Engineer: The target is an ANTAR domain-containing protein from Streptomyces: MTSRRHPAHRTAASQPGQIASPAAAIAAARGAELAVENRELRRENEQLVRALASRSVIDQARGMVMALAPCSTDQAWGVMVDVSQHCNVKLRDVAVALVALSDGEALAEPVRRELCRALRRLHRAGPS

The starting design is a 63-residue minibinder: MTREEEYRAFRRRLARLKREAGGDPSYDAHIARIDRHIELFRAGELTAAIVEMSQDILAAVLQ

Co-folded model of the target and the binder:
Amino acid sequence: MTSRRHPAHRTAASQPGQIASPAAAIAAARGAELAVENRELRRENEQLVRALASRSVIDQARGMVMALAPCSTDQAWGVMVDVSQHCNVKLRDVAVALVALSDGEALAEPVRRELCRALRRLHRAGPS
Amino acid sequence: MTREEEYRAFRRRLARLKREAGGDPSYDAHIARIDRHIELFRAGELTAAIVEMSQDILAAVLQ
């Protein structure tokens, strides 16, 4: 129930048969909860889709680094961050350049050089 | 003879050379590179730019 009572002017005695059954009230509450959960799931799904689309080029670039040299996925990430910092180029732009290798585009010389240096550092035991 | 068959033949040669060198792990970098090139070739993604960059990296790592 409400509602019982509309509040207020309601002198409820004048409204016989308007009281919802307990079962109907429970069913209505369950329907509202499902509607809220559905909207939340849709919103979360949209956020995940946007996050995956944004990560897709970075994830592809990580795979490219692993294809170019033996390294873990975490190491490939660190290599990309190193290149980004040494070249003063956004991480996403490093990723785009790496993926473009599969289109036949060579890396710009500064990026190529820093990639080689980062991977050399990764694979050596600290030679001077 | 297809490009993939050439990569597989080269991989077999590297694996044999590794065994003859007593399991020398320096061959592992070369074998891994060839395995990835085969994967990229099958996906239609292997390009001269990738092969050249991979060779530059290998040279830098082995210095």

Where does it sit?

Analyst: Its third helix lies against a hydrophobic patch formed by target Met64, Leu68, Leu101, Leu107, Leu115 and Leu119, with Arg112, Cys116 and His123 nearby. All structures and binding effects here are computed rather than measured, so they may be mistaken.

Engineer: The first variant combines F41H, E45Q and I50T. Binder Phe41 has no steady target contact, Glu45 grazes target Ser102, and Ile50 rests against target Met64, Leu101 and Ser102. Does binding go up, go down or stay flat?

Analyst: Down, sharply, in the prediction. No reliable pose emerges. Threonine may cover the hydrophobic patch less well than isoleucine, though the three effects cannot be separated.

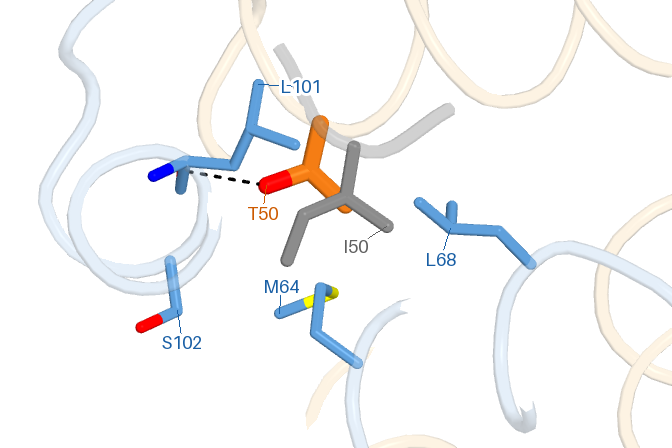
I50T is shown with the old side chain gray, the new one orange, and target Met64, Leu68, Leu101 and Ser102 blue. The close-ups each come from a single predicted structure, whose polar contacts are dashed; the text counts only contacts that most of the models share.

Engineer: Binder Ala60 sits against target Cys116. Is A60S likely to strengthen binding?

Analyst: No, it is predicted to weaken it greatly. The binder has no dependable placement, and the contacts do not explain why one added hydroxyl costs so much here.

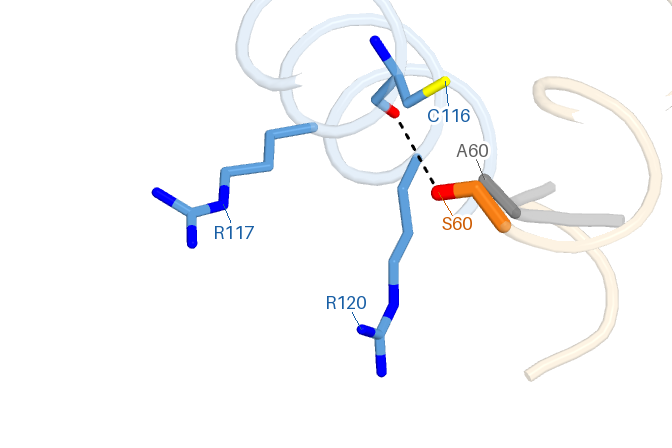
A60S is shown with target Cys116, Arg117 and Arg120.

Engineer: Binder Arg36 touches target Ala67, Ala49 meets target Leu101 and Gly104, and Ile57 meets target Leu68 and Leu119. Which direction does binding take with R36A, A49Q and I57F?

Analyst: Downward: predicted binding deteriorates badly, and the pose is uncertain. Glutamine and phenylalanine both add bulk to the contact face of helix 3, which may crowd it.

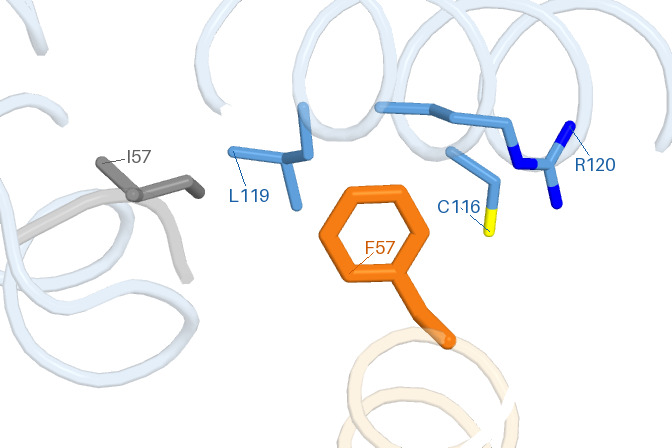
I57F is shown with target Cys116, Leu119 and Arg120, the old binder overlaid on the new pose.

Engineer: Binder Glu45, in a loop, only brushes target Ser102. Is binding worse or better with E45D?

Analyst: Much worse, as modelled, with no trustworthy pose. Aspartate keeps the charge and is just one carbon shorter, so that faint contact hardly accounts for the loss.

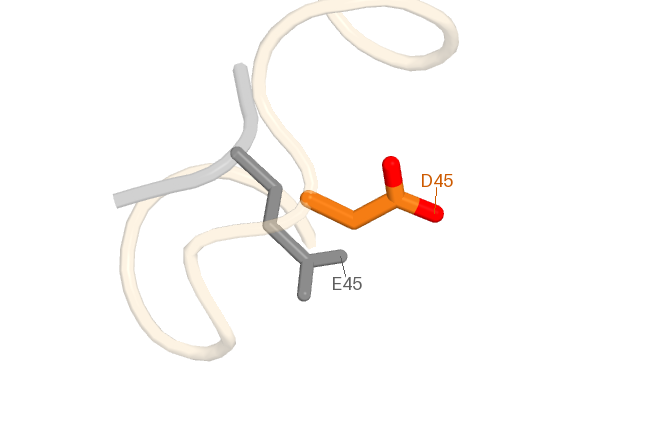
E45D is shown in an overlay, with no target residue close enough to draw.

Engineer: In the same loop, binder Thr47 hydrogen-bonds to the backbone of target Leu101 and touches Ser102 and Gly104. Up, down or flat for T47Q?

Analyst: Predicted binding is far down, and the placement is unresolved. Glutamine's polar group probably sits too far out to replace threonine's short reach to that backbone.

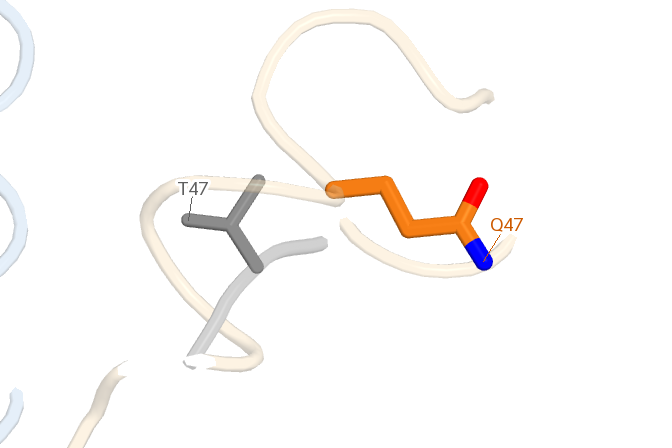
T47Q is shown in an overlay, with no target residue within drawing range.

Engineer: Binder Met53 nestles among target Leu68, Leu101, Leu107, Arg112 and Leu115, while binder Arg36 and Val61 touch target Ala67 and His123, respectively. Are R36D, M53R and V61W together likely to strengthen binding?

Analyst: No, they are expected to weaken it severely, and no clear pose forms. Burying a charge among leucines is a plausible cause, although the other substitutions may contribute.

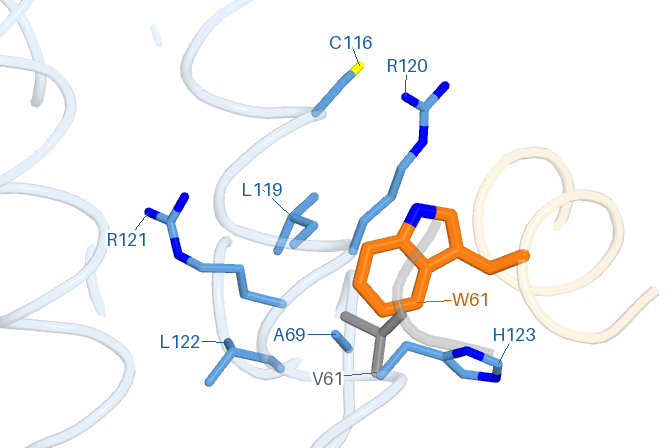
V61W is shown in an overlay with target residues including Leu119, Arg120 and His123.

Engineer: Next come I50L, I57V and A60I. The binder's two isoleucines cover target Met64, Leu68, Leu101, Ser102 and Leu119, and its Ala60 meets target Cys116. Which way does binding move?

Analyst: Steeply downward in the prediction, without a credible pose. All three positions stay hydrophobic, which suggests that side-chain shape matters too.

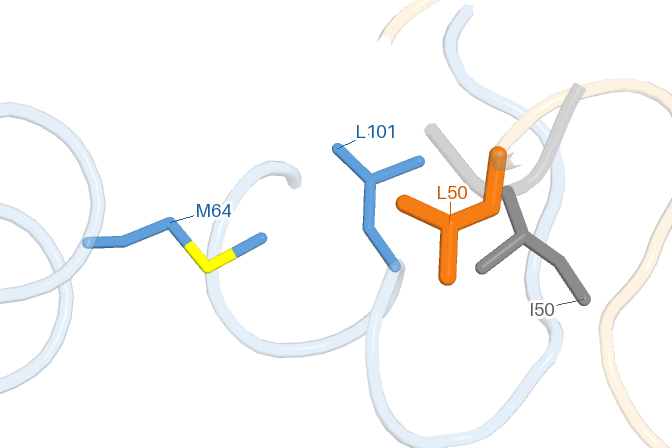
I50L is shown in an overlay with target Met64 and Leu101.

Engineer: Binder Thr47 bonds to the target's Leu101 backbone, Ala49 lies against target Leu101 and Gly104, and Asp56 forms a salt bridge with target Arg112. Worse or better with T47I, A49F and D56E?

Analyst: Computed binding is far worse, and the new contacts are uncertain. Isoleucine lacks the bonding hydroxyl, phenylalanine needs more room, and glutamate moves the charge outward. Any of these could hurt.

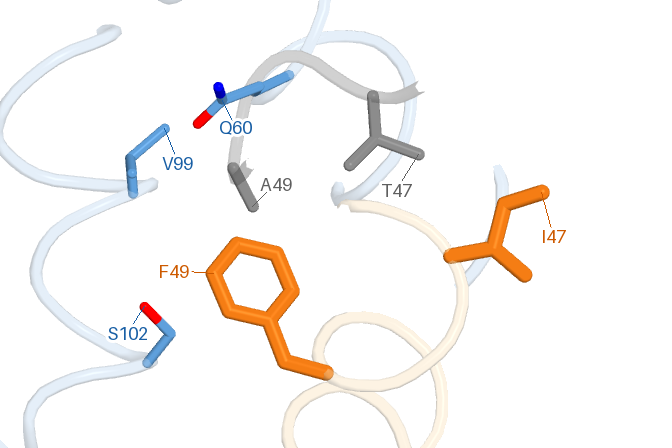
A49F and T47I are shown in an overlay with target Gln60, Val99 and Ser102.

Engineer: A60E puts an acid where the binder's alanine touches target Cys116. Up, down or flat?

Analyst: Down by a wide predicted margin, with no settled pose. Despite the target arginines nearby, glutamate may be too long or too costly to bury here.

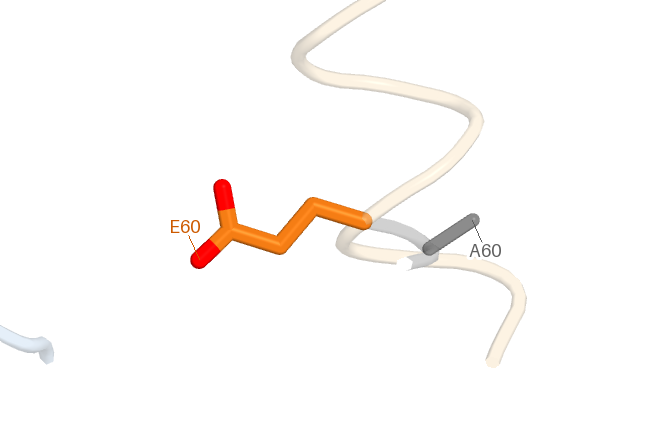
A60E is shown in an overlay, with no target residue near enough to appear.

Engineer: Binder Arg36 touches target Ala67, which binder Leu40 only skims, and Val61 meets target His123. Are R36A, L40Y and V61A likely to strengthen binding?

Analyst: No, the prediction is much weaker binding and no reliable placement. The two alanines may give up useful packing, while tyrosine may not fit.

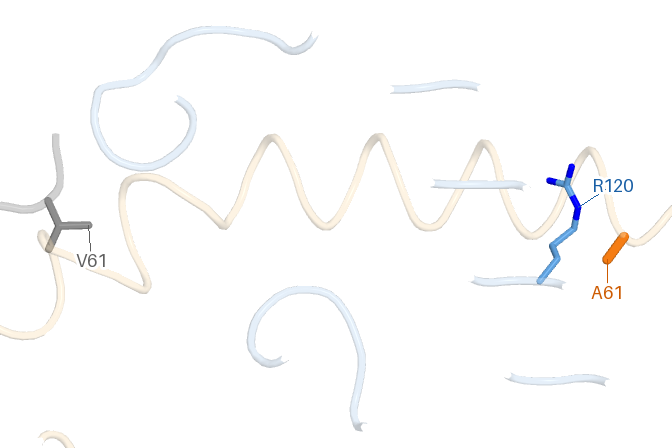
V61A is shown in an overlay with target Arg120.

Engineer: What is the direction for R36L, A49L and I50W? The binder's arginine contacts target Ala67, its alanine Leu101 and Gly104, and its isoleucine Met64, Leu101 and Ser102.

Analyst: Downward: modelled binding deteriorates greatly, leaving the pose in doubt. Enlarging two neighbors may overfill the space around target Leu101.

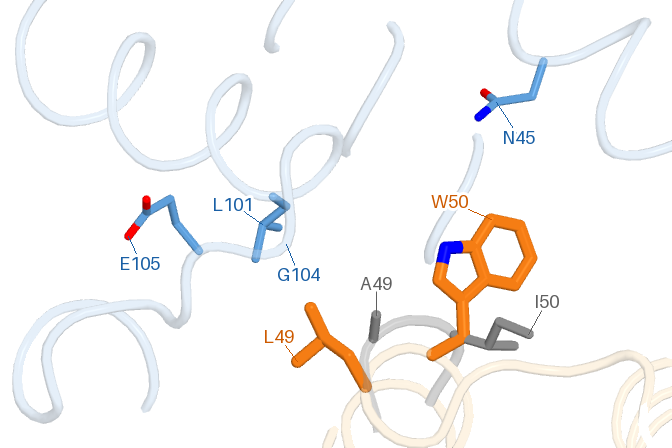
I50W and A49L are shown in an overlay with target Asn45, Leu101, Gly104 and Glu105.

Engineer: Binder Ile50, Ile57 and Val61 form a stripe running from target Met64 and Leu101, past Leu68 and Leu119, to His123. Worse or better with I50Y, I57Q and V61E?

Analyst: Far worse, by prediction, with no convincing pose. Bulkier or more polar groups probably suit this largely nonpolar surface poorly. The starting design remains the parent sequence.

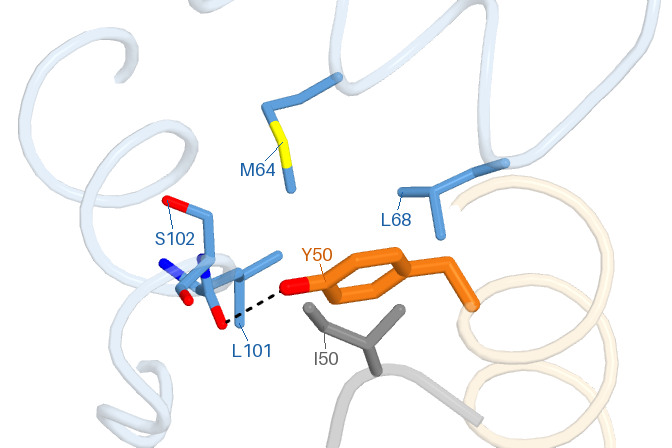
I50Y is shown with target Met64, Leu68, Leu101 and Ser102.

Engineer: Binder Tyr27 and His30, in helix 2, have no steady target contacts. Its Thr47 bonds to the target's Leu101 backbone and touches Ser102 and Gly104. Up, down or flat for Y27F, H30M and T47S?

Analyst: Up, by a large predicted margin, and this becomes the parent sequence. Binder Phe27 now meets target His123, Met30 grazes target Pro70 and His123, and Ser47 keeps the backbone bond and the Ser102 contact. Elsewhere, binder Arg33 reaches target Ala67, Arg36 meets target Leu41, and Glu45 hydrogen-bonds to target Asn45. A less polar helix 2 may broaden the interface, but no single substitution can take the credit.

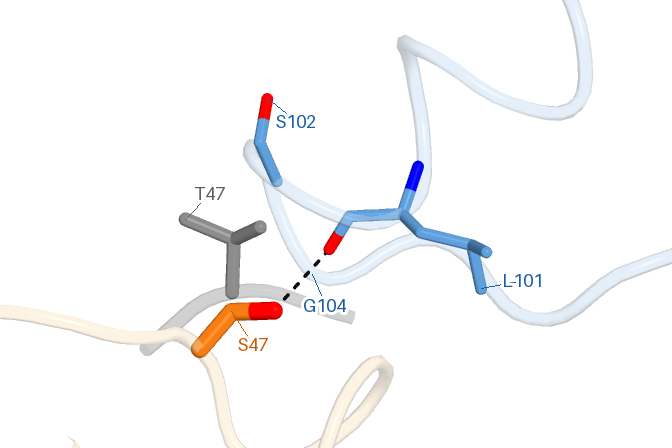
T47S is shown in an overlay with target Leu101, Ser102 and Gly104.

Engineer: In this parent sequence, binder Ala60 touches target Cys116, and its backbone hydrogen-bonds to target Arg120. Is A60L likely to strengthen binding?

Analyst: No, it is predicted to weaken it greatly. Leucine contacts both residues, but the hydrogen bond disappears and binder Met53 loses target Leu101. The larger side chain may lever helix 3 out of position.

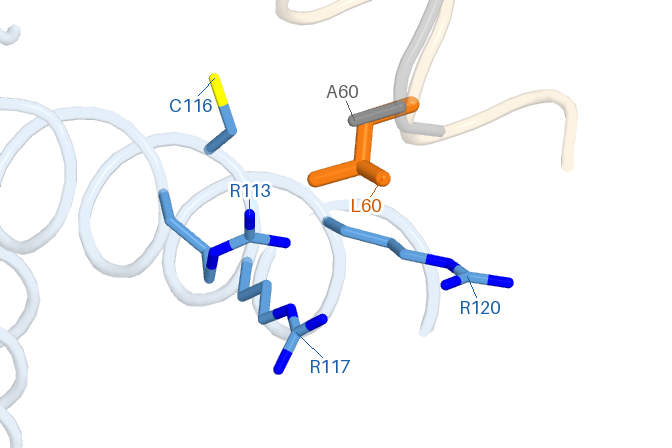
A60L is shown with target Arg113, Cys116, Arg117 and Arg120.

Engineer: Binder Ser26 skims target His123, Ser54 skims target Leu68, and Val61 rests on target Arg120 and His123. Which direction for S26T, S54P and V61D?

Analyst: Strongly downward, as computed, with no dependable pose. Proline may disrupt helix 3, and aspartate may spoil valine's packing. The parent sequence stays.

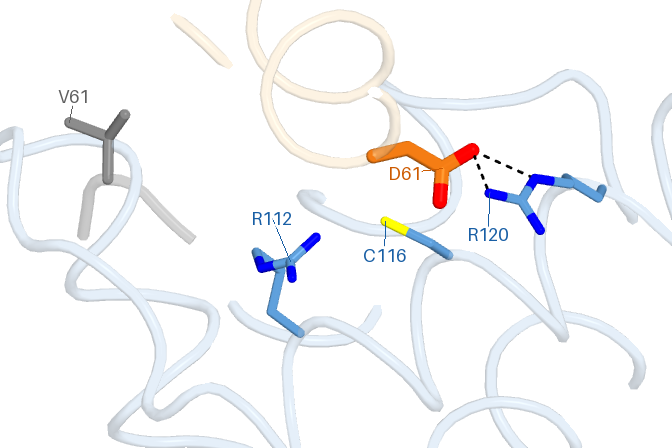
V61D is shown in an overlay with target Arg112, Cys116 and Arg120.

Engineer: Binder Ala60 still touches target Cys116 and bonds through its backbone to target Arg120. Is binding worse or better with A60S on this parent sequence?

Analyst: Better, in the prediction, so it is kept. Ser60 rests against target Cys116 and hydrogen-bonds to its backbone. That may outweigh the contacts lost by binder Phe27, Arg36 and Glu45 with target His123, Leu41 and Asn45, respectively. The same substitution fares badly in the starting design, so the hydroxyl's value apparently depends on how the rest of the binder sits.

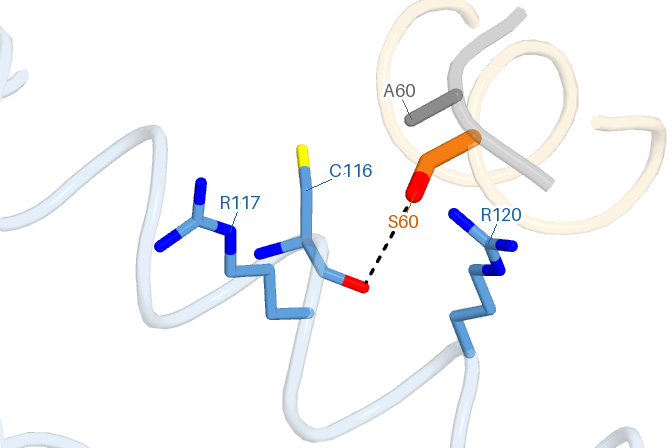
A60S is shown beside target Cys116, Arg117 and Arg120.

Engineer: Which design comes out best overall?

Analyst: The one carrying Y27F, H30M, T47S and A60S, with a confidently modelled interface and far better predicted binding than the start: MTREEEYRAFRRRLARLKREAGGDPSFDAMIARIDRHIELFRAGELSAAIVEMSQDILASVLQ

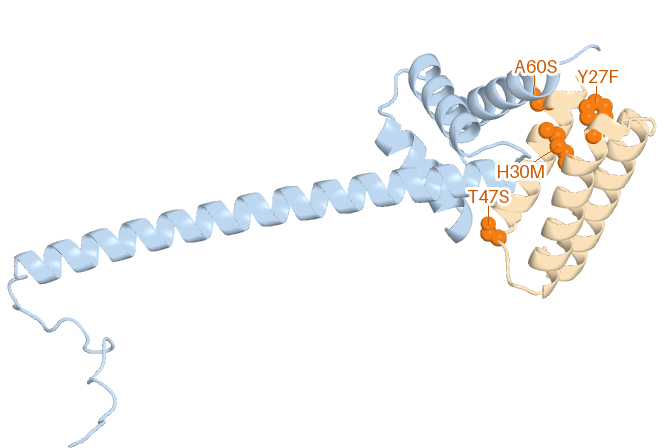
The final complex is shown with the target pale blue, the binder pale orange and the changed side chains as orange spheres.

Engineer: What does this target want from a binder?

Analyst: The predictions favor a closely fitted hydrophobic face on helix 3. Binder Ala49 and Ile50 cover target Leu101, Met53 sits among target Leu68, Leu107 and Leu115, Ile57 meets target Leu68 and Leu119, and Val61 meets target Arg120 and His123. Alongside, binder Asp56 pairs with target Arg112.

They also favor short hydroxyl side chains that reach the target's backbone: binder Ser47 to Leu101 and, once the other three substitutions are present, Ser60 to Cys116. Helix 2 widens the interface, with binder Ala29, Met30 and Arg33 around target Pro70, and binder His37 bonding to the target's Ala67 backbone.

They disfavor large residues at binder position 60 and, in the starting design, glutamine at 47 or aspartate at 45. Extra bulk, new charges or proline along helix 3's contact face also look best avoided, though that evidence comes mostly from combined substitutions.